Editing a nanobody against a carbon-phosphorus lyase subunit

A phenylalanine on a helix, with methionines and charged side chains nearby, marks the site considered here on a carbon-phosphorus lyase complex subunit from Grimontia hollisae. The binder is a nanobody, numbered sequentially along its chain rather than by an antibody scheme. All structures and binding effects are model predictions, and experiments might show something different.

Target sequence: MSNITAGFDSPVHDAQQVFRKLMEAMSRPGKCVSLDHSTQFGTASSAATQVLLTLADNTTRLWLSRLFSADEALIENVRFHCASPVVAKKSQSAFALIKGDEPESLEGFSFGDEIYPDRSTTLILEVGGFDGGVALSFTGPGIKAPESLFVKGLNSSLLASLMAHRGAFPQGVDILLTAGNDVVAIPRSTELTLMSEEAACM

Starting nanobody: EVQLVESGGGLVQTGDSLRLSCAASGSNVDYMLFAWFRQAPGKQRELVARVWPLIGPTYADFAKVRFTISRDTAKQTVYLQMSSLRPEDTAVYYCAVMGADSDYWGQGTQVTVSS

This is the structural model for those sequences.
Amino acid sequence: MSNITAGFDSPVHDAQQVFRKLMEAMSRPGKCVSLDHSTQFGTASSAATQVLLTLADNTTRLWLSRLFSADEALIENVRFHCASPVVAKKSQSAFALIKGDEPESLEGFSFGDEIYPDRSTTLILEVGGFDGGVALSFTGPGIKAPESLFVKGLNSSLLASLMAHRGAFPQGVDILLTAGNDVVAIPRSTELTLMSEEAACM
Amino acid sequence: EVQLVESGGGLVQTGDSLRLSCAASGSNVDYMLFAWFRQAPGKQRELVARVWPLIGPTYADFAKVRFTISRDTAKQTVYLQMSSLRPEDTAVYYCAVMGADSDYWGQGTQVTVSS
Repeated sequence: MSNITAGFDSPVHDAQQVFRKLMEAMSRPGKCVSLDHSTQFGTASSAATQVLLTLADNTTRLWLSRLFSADEALIENVRFHCASPVVAKKSQSAFALIKGDEPESLEGFSFGDEIYPDRSTTLILEVGGFDGGVALSFTGPGIKAPESLFVKGLNSSLLASLMAHRGAFPQGVDILLTAGNDVVAIPRSTELTLMSEEAACM
Repeated sequence: EVQLVESGGGLVQTGDSLRLSCAASGSNVDYMLFAWFRQAPGKQRELVARVWPLIGPTYADFAKVRFTISRDTAKQTVYLQMSSLRPEDTAVYYCAVMGADSDYWGQGTQVTVSS
């Protein structure tokens, strides 16, 4: 049974608003940025849905982690609203939508090159929230002082892959963490350190 | 603060190719959206192409086949490769960077295509 959810109320205007919010997130890695719309495809958060509505189209292939690949409502809505083809191979994807509590790895995604860094896969990593869980410290370009963030709902294998996976700049992948209406960016140039709970709670 | 310097414009003939360059300097330019716009005399400025790290290049309809935007992050430079130029491509071409809070514009470079 087809369950097409409404996309943006004002597609051009709303996509432009979300696009500027995503630019804000990318320029302030580790900062939580709230997206203003409430549409939601299947079990993907409203934030992940708004990212797809804004950035994905028929030229951007989408890879889905196991739980999302079984989400028929998500797939139908992505097809209807974005026309983004779903692909089986990580290396063929422009976007990957990954459920953060799955045992998954960043290995196999496209890392781009120095001249065409936008040929890398952008990872949309759905997490449980930013109000608990592991504490991560963010350092690198665009960060004046170390930023910290709590992240819930990360599988331990995926967390290990995130911590190990840095690529040689400008090669790498960019990551958008999503939960509810919120997005946090981890550009490929951002260093992550796993923090003790005491240090993060200052 | 971002500073943009365009170069590569000039007078060419119909059918020729031309590559425009935009050198950028400033903090956080690597994460910003770069775009080329153009403005013919008496016309409104129009988007030609744009590129941003999270998405591939996008183009206006008139540019999709003939123009290519690319980015060299090591040199902090964005290019617009224009081929099969036509007289209607005559315009001042502007490099722009769009950030979260502010947009930045270059001085423009003139492209003139003779028939």

Q: Can P53Y with M98F be regarded as beneficial for engaging the target?

A: Yes, the predicted benefit is large. The starting design has no reliable placement on the target. Now binder Tyr53, in CDR2, rests against target Met26 and Asp174 and hydrogen-bonds to Asp174 and Arg188, while Phe98, in CDR3, only grazes target Arg20 and Met23. Tyrosine's ring and hydroxyl suit such a mixed patch, though neither edit is tested alone. This variant becomes the current lead.

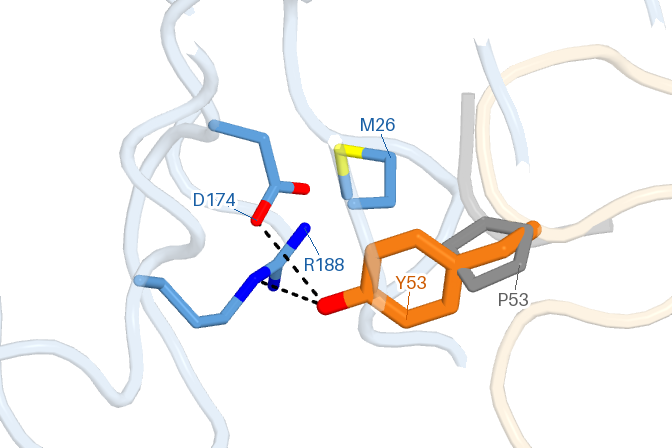
P53Y is shown with target Met26, Asp174 and Arg188, with the old side chain gray, the new one orange and target residues blue. The close-ups each come from a single predicted structure, whose polar contacts are dashed; the text counts only contacts that most of the models share.

Q: Does binding survive N28G with L33E intact?

A: No, predicted binding weakens sharply. In CDR1, Asn28 has no lasting target contact, but Leu33 lies against target Phe19. The variant cannot be placed with confidence. A charge beside that aromatic ring is a plausible cause, although glycine could also loosen the loop.

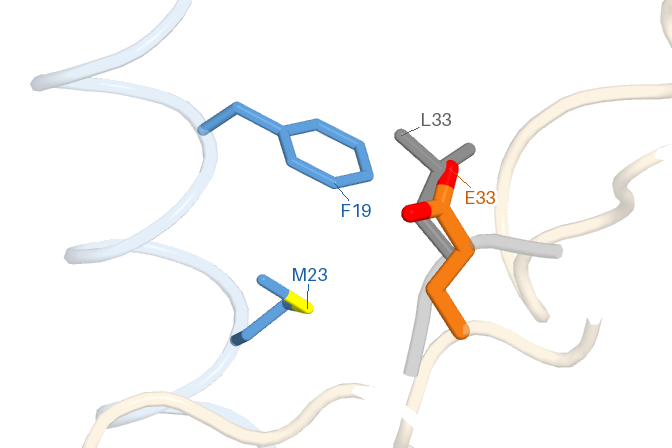
L33E is shown with target Phe19 and Met23.

Q: How does the G99V variant bind compared with the current lead?

A: It is predicted to bind much more weakly. The backbone of Gly99, in CDR3, hydrogen-bonds to target Arg20, and with valine no dependable complex emerges. The loop may need glycine's small size or backbone freedom here.

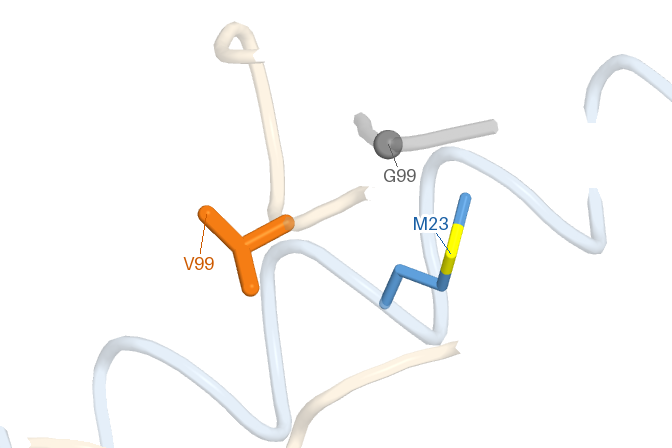
G99V is shown with target Met23.

Q: Would the variant with L54I and T58A bind better or worse than the current lead?

A: Far worse, by prediction. In CDR2, Leu54 nestles among target Met26, Thr122, Asp174 and Leu176, whereas Thr58 merely brushes target Asp57. The variant's placement is uncertain. Leucine's closer involvement makes L54I the likelier cause, but this pair cannot settle that.

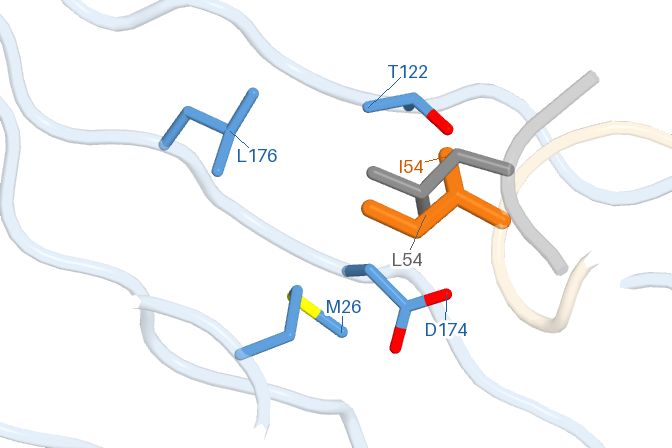
L54I is shown with target Met26, Thr122, Asp174 and Leu176.

Q: Would Y31R with L33Q help or hurt the interaction?

A: They hurt the modelled interaction badly. In CDR1, Tyr31 lies against target Met26 and Pro187, and Leu33 against target Phe19. Both edits put strongly polar groups beside nonpolar surfaces, which may explain why no convincing arrangement remains.

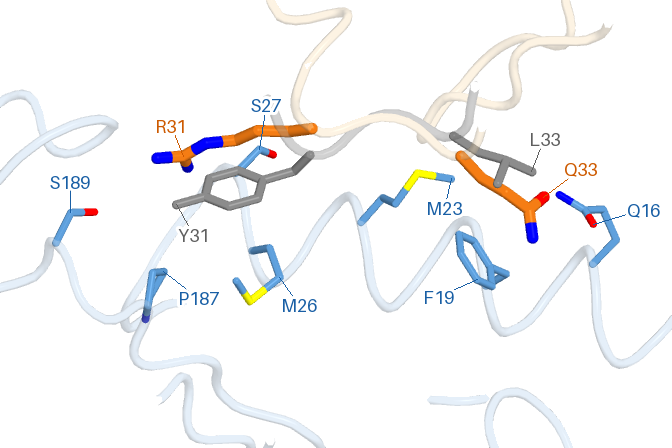
Y31R and L33Q are shown with target residues including Phe19, Met23, Met26 and Pro187.

Q: Evaluate G99F with S102K: better binder, worse binder, or equivalent?

A: A much worse binder, as computed. In CDR3, Gly99 bonds through its backbone to target Arg20, which binder Ser102 lightly touches. The variant has no trustworthy placement. Phenylalanine may crowd the loop, and lysine may repel the arginine.

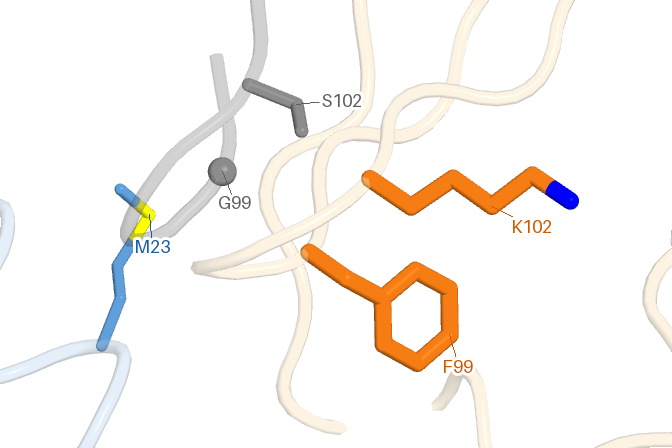
G99F and S102K are shown with target Met23.

Q: Can I55W with F98N be regarded as beneficial?

A: No, the pair is predicted to be highly detrimental. Ile55, in CDR2, fits against target Phe19, Leu55 and Phe95, while binder Phe98 skims target Arg20 and Met23. The edited nanobody finds no clear position. Tryptophan may be too bulky for that hydrophobic patch, though losing the CDR3 ring could also matter.

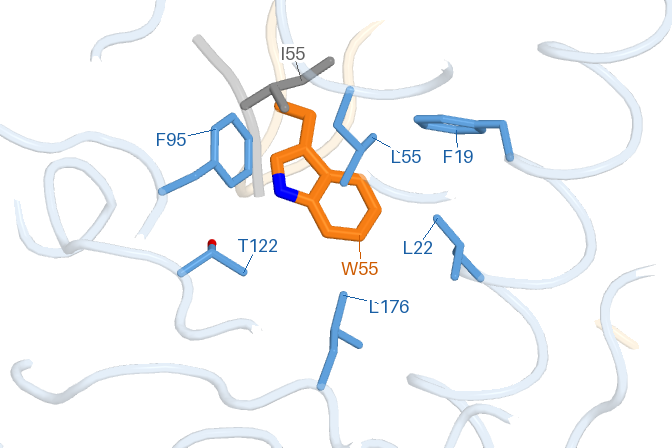
I55W is shown with target residues including Phe19, Leu55 and Phe95.

Q: Does binding survive L54I alone intact?

A: No, computed binding weakens greatly. Binder Leu54's fit against target Met26, Thr122, Asp174 and Leu176 gives way to an uncertain complex, even without T58A. Isoleucine matches leucine in size but branches nearer the backbone, so shape appears to matter here.

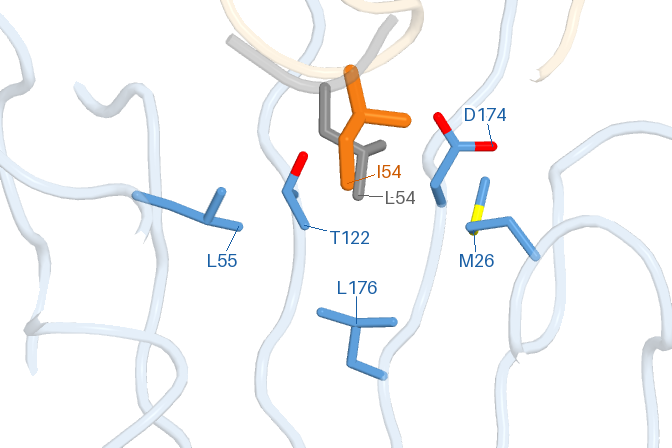
L54I is shown with target Met26, Leu55, Thr122, Asp174 and Leu176.

Q: How does the S102D variant bind compared with the current lead?

A: It is expected to bind about as well. Serine and aspartate at binder position 102 both make only glancing contact with target Arg20, so an opposite charge here seems to add little. The edit is not kept.

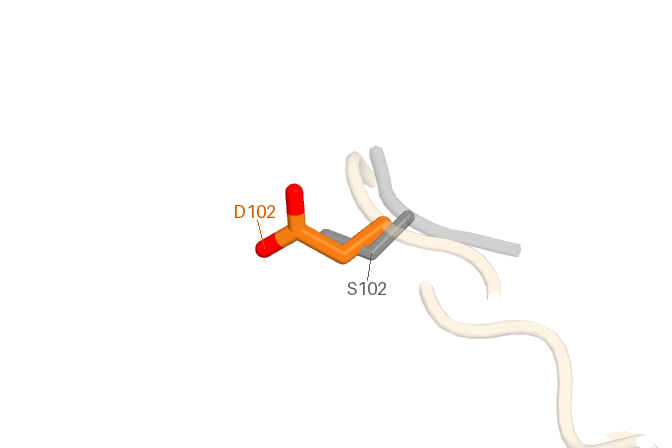
S102D is shown with no target residue close enough to draw.

Q: Would the variant with Y53P and G99S bind better or worse than the current lead?

A: Much worse, in the model. Restoring proline at binder position 53 removes the hydrogen bonds to target Asp174 and Arg188, leaving faint contacts, and binder Ile55 leaves target Phe95. New contacts from binder Asn28 to target Ser27 and binder Tyr31 to target Ser189 do not compensate. Binder Ser99 keeps the backbone bond to target Arg20, so losing tyrosine is the likelier cause.

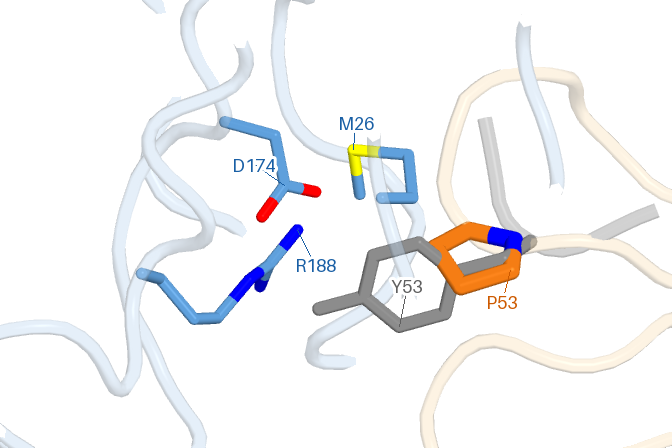
Y53P is shown with target Met26, Asp174 and Arg188.

Q: Would I55G with A100Y help or hurt the interaction?

A: They are predicted to help. In CDR3, Ala100 meets only target Glu24, whereas Tyr100 spreads across target Met23, Glu24 and Ser27. Binder Gly55 gives up target Phe19 and scarcely reaches target Leu55 and Phe95, but binder Arg50 now leans on Phe19 and hydrogen-bonds to target Gln16. Binder Leu33 gains target Met23, while binder Leu54 loses target Leu176. The broader ring and the freed space may both contribute. This variant becomes the current lead.

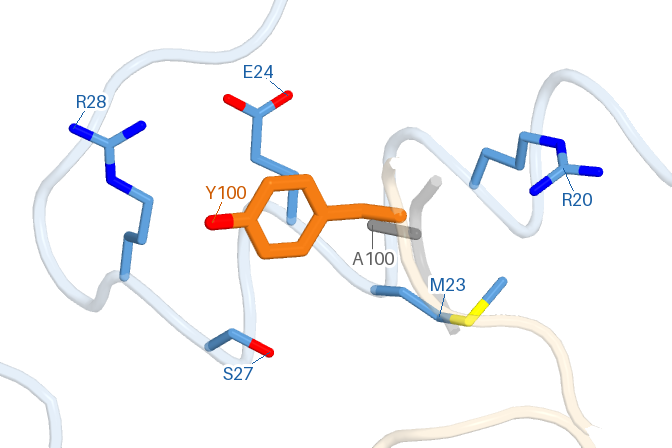
A100Y is shown with target Arg20, Met23, Glu24, Ser27 and Arg28.

Q: Evaluate R50I: better binder, worse binder, or equivalent?

A: A far worse binder is predicted. Arg50, in CDR2, offers a polar tip to target Gln16 and a long side chain to target Phe19. Isoleucine is shorter and cannot form that hydrogen bond, which probably explains why the complex becomes unreliable.

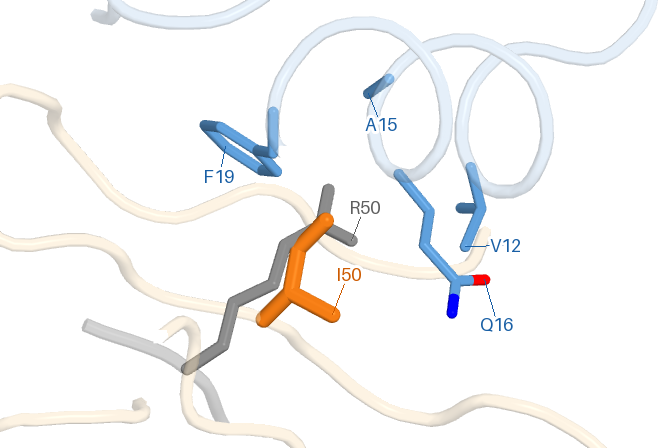
R50I is shown with target Val12, Ala15, Gln16 and Phe19.

Q: Can L33Y with Y53F be regarded as beneficial?

A: No, the computed effect is strongly detrimental. Binder Leu33 sits against target Phe19 and Met23, and binder Tyr53 hydrogen-bonds to target Asp174 and Arg188. The variant lacks a credible placement. Crowding at position 33, the missing hydroxyl at 53, or both could be responsible.

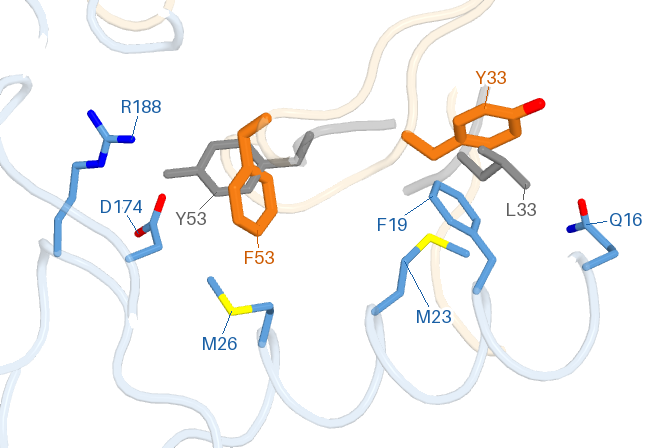
Y53F and L33Y are shown with target residues including Phe19, Met23, Asp174 and Arg188.

Q: Does binding survive V29L intact?

A: Yes, and it is predicted to improve. Neither valine nor leucine at this CDR1 position touches the target consistently, so the contacts do not explain the gain. The edit joins the current lead.

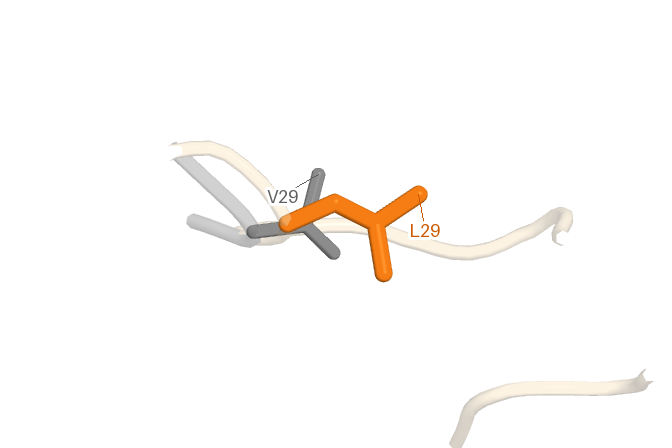
V29L is shown with no target residue close enough to draw.

Q: How does the variant with L33I and L54V bind compared with the current lead?

A: It is modelled to bind far more weakly. Binder Ile33 still meets target Phe19 and Met23, but binder Val54 trades target Leu55, Thr122 and Asp174 for Phe95. Binder Tyr53 also loses its hydrogen bond to target Arg188. Valine branches near the backbone like isoleucine, so the L54I result points toward position 54, without clearing L33I.

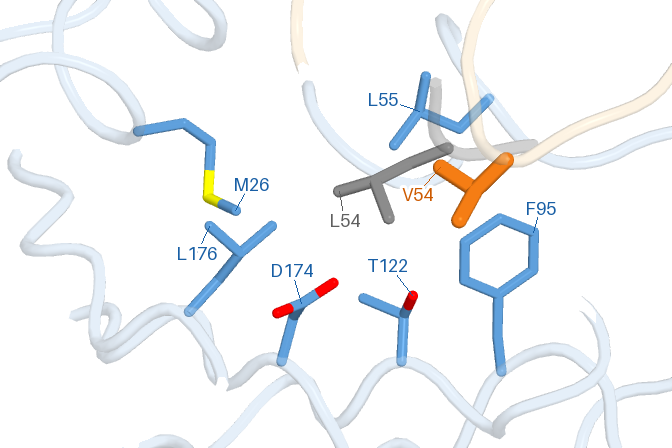
L54V is shown with target residues including Leu55, Phe95, Thr122 and Asp174.

Q: Would the variant with F98Y and D103R bind better or worse than the current lead?

A: Far worse, by prediction. In CDR3, Asp103 forms a salt bridge with target Arg20, while Phe98 only brushes target Gln16, Arg20 and Met23. No reliable complex results. Turning attraction into repulsion is the probable cause, although the added hydroxyl is not tested separately.

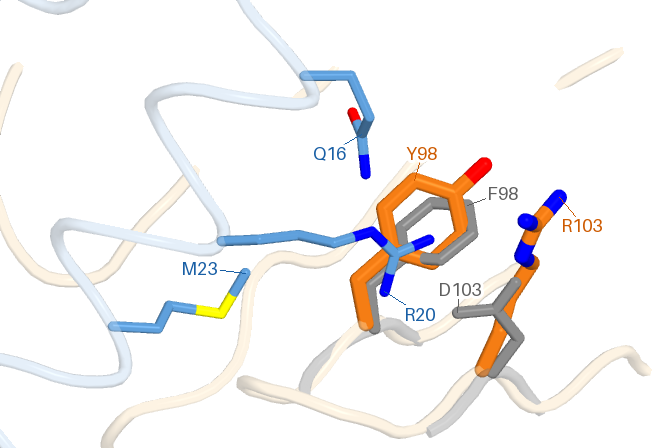
F98Y and D103R are laid onto the current lead's pose, with target Gln16, Arg20 and Met23.

The best design overall carries V29L, P53Y, I55G, M98F and A100Y. Its interface is confidently modelled, and it is predicted to bind far better than the start.

Final nanobody: EVQLVESGGGLVQTGDSLRLSCAASGSNLDYMLFAWFRQAPGKQRELVARVWYLGGPTYADFAKVRFTISRDTAKQTVYLQMSSLRPEDTAVYYCAVFGYDSDYWGQGTQVTVSS

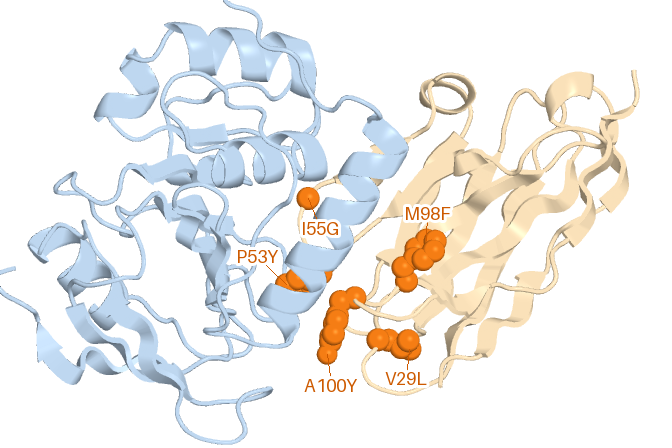
The whole final complex shows the target in pale blue and the binder in pale orange, with side chains that differ from the start as orange spheres.

The predictions favor a binder that covers the target's helical Phe19, Met23 and Met26 with nonpolar and aromatic side chains. Binder Tyr31, Leu33 and Tyr100 share this job with the unedited Trp52, which touches all three along with target Leu22 and Leu55. Beside them, binder position 54 favors leucine against target Leu55, Thr122 and Asp174.

Around that core, the predictions favor matched polar partners: binder Tyr53 for target Asp174 and Arg188, binder Arg50 for target Gln16 and the Val12 backbone, and binder Asp103 and the Gly99 backbone for target Arg20.

Single edits to the binder argue against isoleucine at 50 or 54 and valine at 99. Paired edits suggest, less firmly, avoiding polar or bulky residues at 33, tryptophan at 55, loss of the hydroxyl at 53, and positive charge facing target Arg20.